Reshaping a nanobody against a carboxypeptidase-like regulatory domain-containing protein from Flavobacteriaceae

Target sequence: MRLIQISLCCFFLFLASCQDTNLVSGKIYDNQNQPLDSVKVLVNGTDIYTYSDEKGDFKINTNGLGDELLFDKSGYELKFEELNDNLSDLKILLKQKQ

Starting nanobody: QVQLVESGGRLVQTGGSLRLSCAASGDTSSIYYMGWFRQAPGKEREFVAAIRWDKGRTYYADSVAGRFTISRDNAKNTVALQMNSLKPEDTAIYYCAAFVRLSGGFAAEYWGQGTQVTVSS

Backbone model:
Amino acid sequence: MRLIQISLCCFFLFLASCQDTNLVSGKIYDNQNQPLDSVKVLVNGTDIYTYSDEKGDFKINTNGLGDELLFDKSGYELKFEELNDNLSDLKILLKQKQ
Amino acid sequence: QVQLVESGGRLVQTGGSLRLSCAASGDTSSIYYMGWFRQAPGKEREFVAAIRWDKGRTYYADSVAGRFTISRDNAKNTVALQMNSLKPEDTAIYYCAAFVRLSGGFAAEYWGQGTQVTVSS
């Protein structure tokens, strides 16, 4: 029975292991509040980027680099977002160029 | 309320250099980035360069990277764009812009009136 208790401890330590929290997520909308796909999401000052999907969702791992995202899509105004304590469920509104 | 005034646009030869300046006035405490955009005849306005007001981090469009340098003088509330190795494709009206907090991020809200840059062959 002592071996089972040791195994549970290792399982809890593994679950508490540093699964990195550098993941940033959110959703991007146009100025009609519709999801906006294919928006480039760049960790500014790095080569780390992704694109929003057809639901406007993005997820990007910053790898502990950078403190700012840049959002860019042709036909839309460029936008920055500062990364601070709120790293999940960001809501980004991109405005169409006039 | 932010007011932006550009200066320095003129005619230059291919391969030449030019320095644009932009003076900001009013409530400049709200500025996150200052930057430059340009619009050639018949084309969509495009981003050129931006500098973060408090930290000085820069960002450049690929078409100008290595040729243009953006800089700031926070004491004078000015931003400058040094343009080297100019090409005819750089011909445009250049606009200064200030990025401020809007819903869902920081975007260009205040614009200058523009300054014409013409690069001849």

The site centres on target strands that carry the hydrophobic L70, L78 and F80, bordered by the acidic D67, E68, E77, E81 and E82. Numbering is sequential along each chain and follows no antibody scheme. All structures and outcomes here are computed, with no experimental check. Each step makes one or more replacements in the incumbent, the best nanobody so far, and is judged against it.

Problem 1. In CDR3, R101 forms a salt bridge with target E81, while F106 lies against target F80 and shares a backbone hydrogen bond with it. What does R101K+F106D do?

Solution. Predicted binding is greatly reduced, and the nanobody cannot be placed reliably. A carboxylate beside target F80 is a plausible cause, though the replacements are not separated.

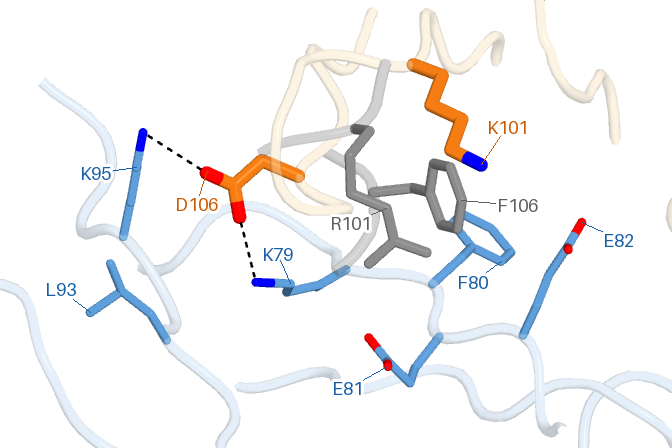
R101K+F106D near target F80 and E81, with old side chains in gray, new ones in orange and target residues in blue. Here and below, any dashes link polar atoms that lie close in one sampled model; some don't hold up in repeat predictions, and the text doesn't count them.

Problem 2. Also in CDR3, F99 rests against target F80, and G104 makes a backbone hydrogen bond to target K79. How does F99Y+G104S fare?

Solution. It comes out far behind in the prediction, with no dependable binding arrangement. Either added hydroxyl may be hard to accommodate.

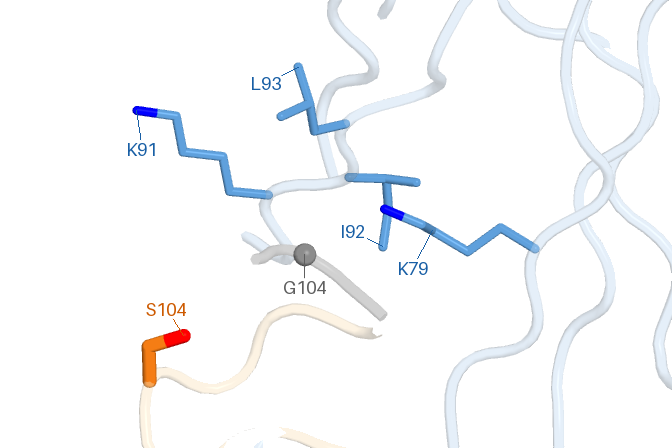
G104S laid onto the earlier design's pose, near target K79, K91, I92 and L93.

Problem 3. Y59 in CDR2 contacts target L70. What follows from Y59A?

Solution. The variant is predicted to bind worse. Alanine only grazes target N44 and F80 and no longer reaches L70, probably leaving the hydrophobic patch underfilled. New polar contacts elsewhere do not make up the loss.

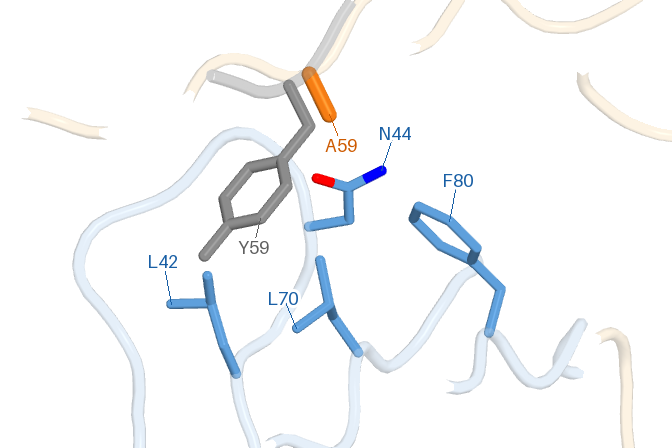
Y59A beside target L42, N44, L70 and F80.

Problem 4. Y33 in CDR1 hydrogen-bonds to target N44 and E68 and touches F80, while binder Y59 meets target L70. What about Y33H+Y59L?

Solution. The modelled interface improves, and this design becomes the incumbent. H33 keeps the E68 hydrogen bond and the F80 contact, and L59 nestles against target N44, L70 and F80. Binder G104 trades target K79 for a backbone pairing with L93. Leucine may fit the patch more snugly, but neither replacement can be credited alone.

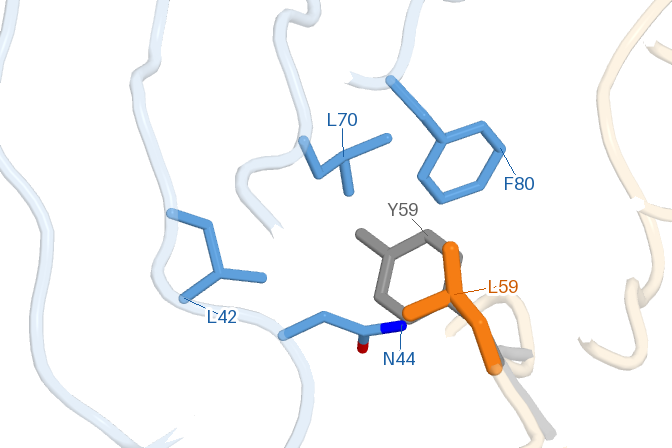
Y59L among target L42, N44, L70 and F80.

Problem 5. Binder F99 now touches target L78 and F80. What does F99Y do by itself?

Solution. The modelled interface deteriorates sharply, leaving the placement uncertain. The hydroxyl alone is enough, perhaps because it is crowded or lacks a partner among these nonpolar residues.

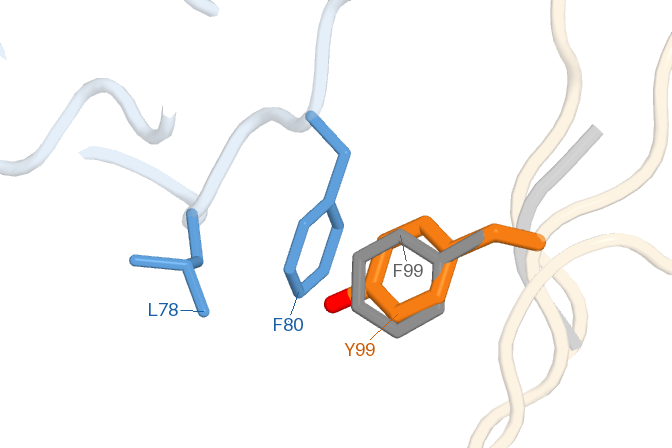
F99Y next to target L78 and F80.

Problem 6. R52 in CDR2 forms salt bridges with target D67, E68 and E82, and binder F106 sits against target F80. How does R52H+F106S compare?

Solution. It is predicted to bind far worse, and no trustworthy complex emerges. Histidine is shorter than arginine and mostly neutral, and serine has no ring, so both charge pairing and packing probably suffer.

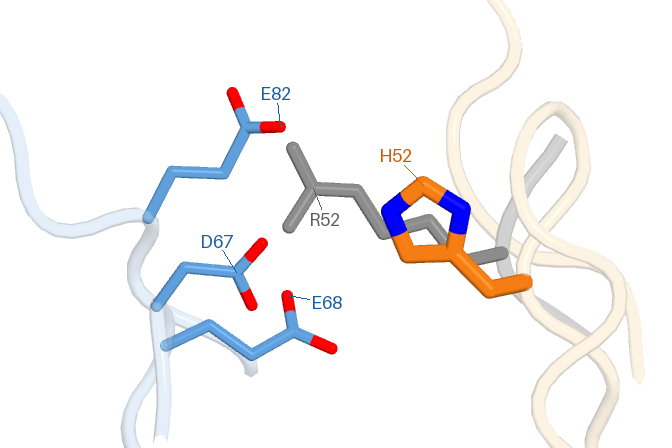
R52H facing target D67, E68 and E82.

Problem 7. The ring of binder F99 lies against target L78 and F80. What happens with F99P?

Solution. Predicted binding drops steeply, with no reliable contacts to inspect. Proline removes the aromatic ring and may also distort the base of CDR3.

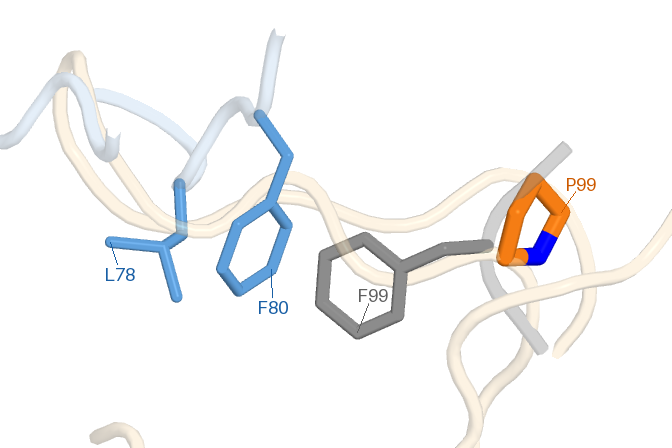
F99P laid onto the earlier design's pose, by target L78 and F80.

Problem 8. What if F99D puts a charge at that same contact with target L78 and F80?

Solution. The design comes out behind in the prediction. D99 only brushes F80, which suggests lost hydrophobic packing, and binder R101 switches from target E81 to E82. The contacts do not explain why aspartate costs less than tyrosine.

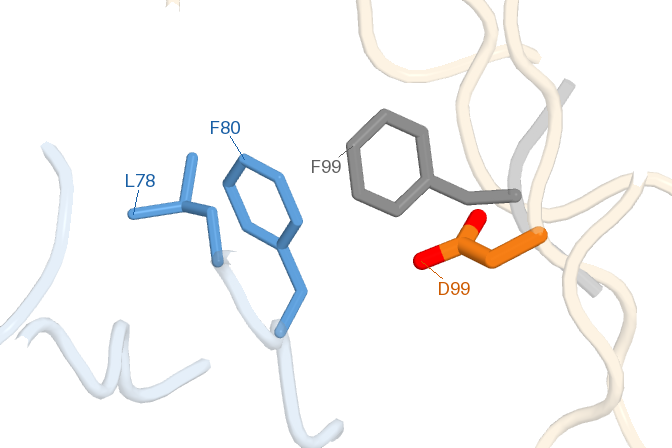
F99D alongside target L78 and F80.

Problem 9. R57 in CDR2 touches target N44 and forms a salt bridge with D67, while S103 in CDR3 makes a backbone hydrogen bond to target K79. What comes of R57Y+S103I?

Solution. Predicted binding is much reduced, and the nanobody shifts. Y57 lies against target N44 and G45 without the salt bridge, I103 finds no lasting partner, and binder R52 loses target E82. Removing a positive charge from this acidic edge may contribute.

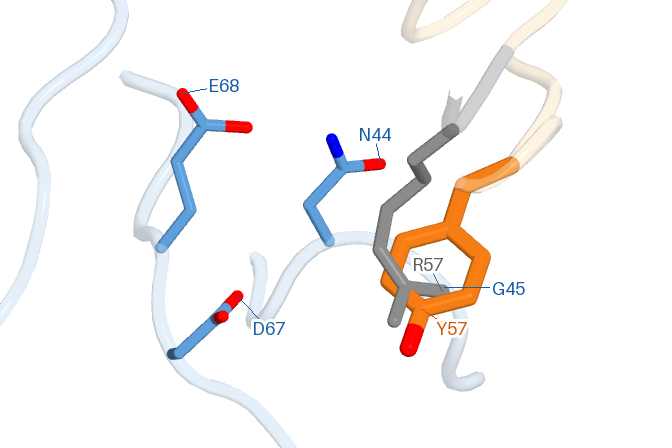
R57Y near target N44, G45, D67 and E68.

Problem 10. Binder L59 contacts target N44, L70 and F80, and binder G104 pairs with the backbone of target L93. What is the effect of L59I+G104M?

Solution. The variant falls far behind in the prediction and has no settled placement. Methionine may disrupt a loop shape that needs glycine, or isoleucine's branching may fit the patch poorly.

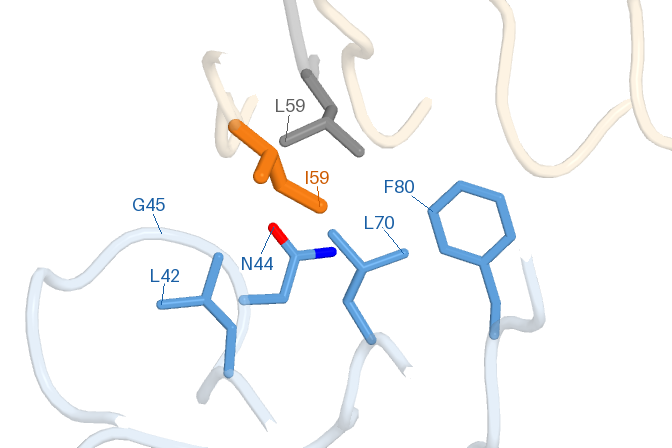
L59I amid target N44, L70 and F80.

Problem 11. Binder S103 has a backbone hydrogen bond to target K79. What does S103E change?

Solution. Predicted binding is improved, and the replacement joins the incumbent. E103 keeps that bond and adds contact with target L93, probably thanks to its longer side chain. Nearby lysines might favor its charge, though no salt bridge appears.

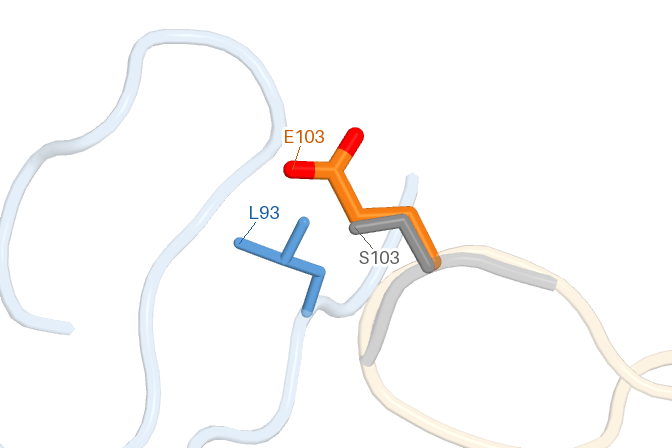
S103E beside target L93.

Problem 12. In the incumbent, K55 in CDR2 only skims target D67. How does K55R fare?

Solution. Predicted binding is essentially unchanged, so the incumbent stays. R55 forms a salt bridge with D67, but binder L59 loses contact with target N44, and the effects may cancel.

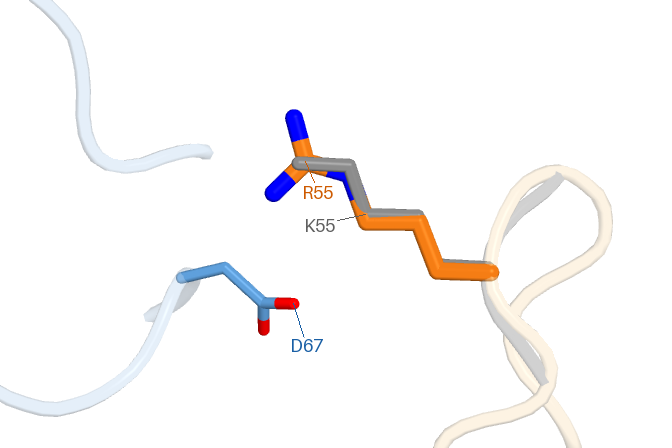
K55R next to target D67.

Problem 13. Binder E103 touches target L93 and has the backbone bond to K79. What about E103F?

Solution. The modelled interface deteriorates. The backbone bond survives but the L93 contact goes, suggesting that a rigid ring cannot lie where the flexible glutamate does.

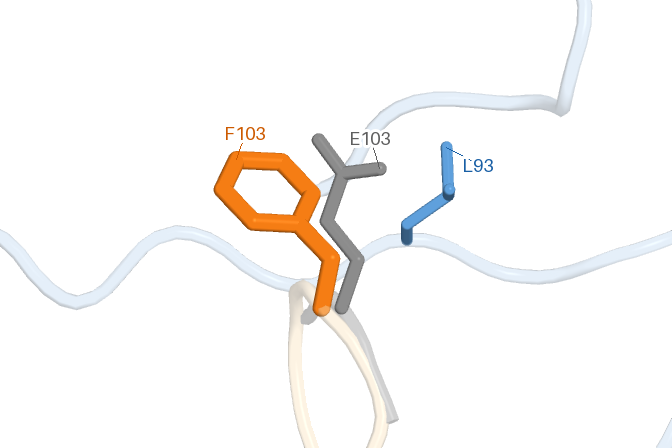
E103F near target L93.

Problem 14. With binder E103 meeting target K79 and L93, and binder F106 against target F80, what does E103R+F106L do?

Solution. It is predicted to bind much worse, and its position on the target is uncertain. The charge reversal, the lost aromatic ring or both could be responsible.

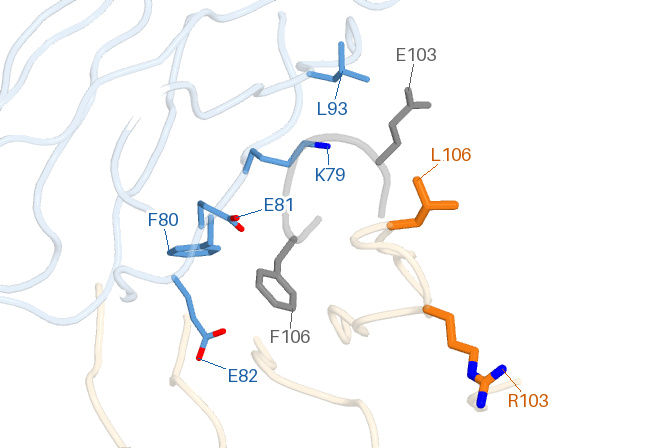
E103R+F106L laid onto the earlier design's pose, near target K79, F80 and L93.

Problem 15. Binder F106 holds target F80 through both backbone and side chain. What results from F106T alone?

Solution. Predicted binding is greatly reduced, with no credible docking. Threonine could in principle keep the backbone bond, so the phenyl ring appears to be what matters.

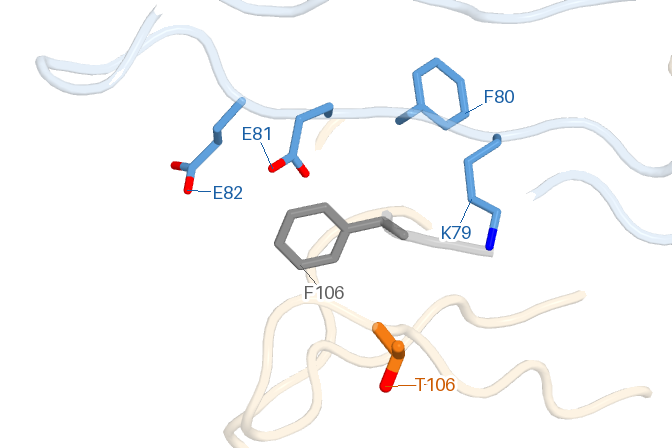
F106T laid onto the earlier design's pose, by target K79, F80, E81 and E82.

Problem 16. Binder R57 and R101 form salt bridges with target D67 and E81, respectively. How does R57D+R101W compare?

Solution. It comes out far behind in the prediction, without a well-defined complex. Neither new residue can keep those bridges, and D57 probably repels target D67.

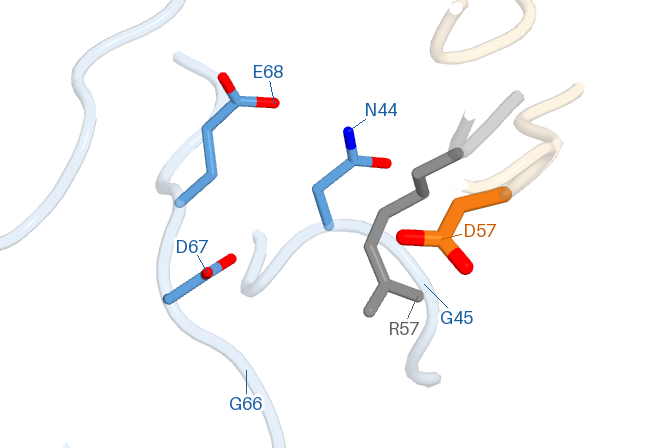
R57D near target N44, D67 and E68.

The best design overall carries Y33H+Y59L+S103E. It is predicted to bind far better than the starting nanobody, and its interface is modelled with confidence.

Final nanobody: QVQLVESGGRLVQTGGSLRLSCAASGDTSSIYHMGWFRQAPGKEREFVAAIRWDKGRTLYADSVAGRFTISRDNAKNTVALQMNSLKPEDTAIYYCAAFVRLEGGFAAEYWGQGTQVTVSS

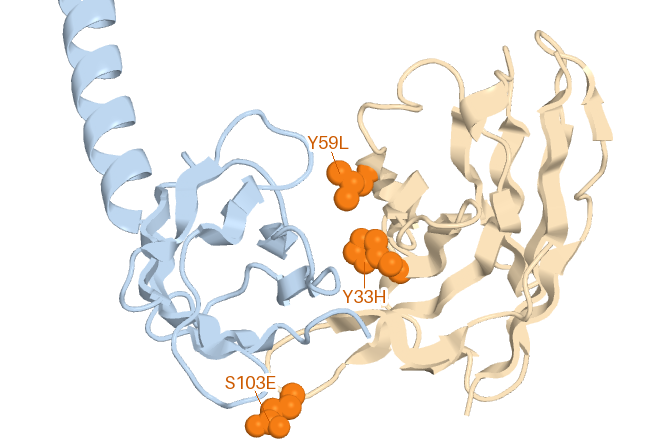
The whole final complex, with the target in pale blue, the binder in pale orange and side chains that differ from the start as orange spheres.

The predictions favor a binder that covers target F80 and its hydrophobic neighbours with closely fitting side chains. Phenylalanine at binder positions 99 and 106 has the clearest support, from single replacements. Leucine at 59 is favored together with histidine at 33, which hydrogen-bonds to target E68. Glutamate at 103 reaches target L93, while glycine at 104 pairs with that residue's backbone.

Around this core, the predictions favor keeping arginines at binder positions 52, 57 and 101 against the target's acidic rim, although these, like G104, are changed only in pairs. An extra salt bridge from position 55 brings no predicted gain. The changes to avoid are a hydroxyl, an acid or a proline at 99, loss of the ring at 106, trimming 59 to alanine, and phenylalanine at 103.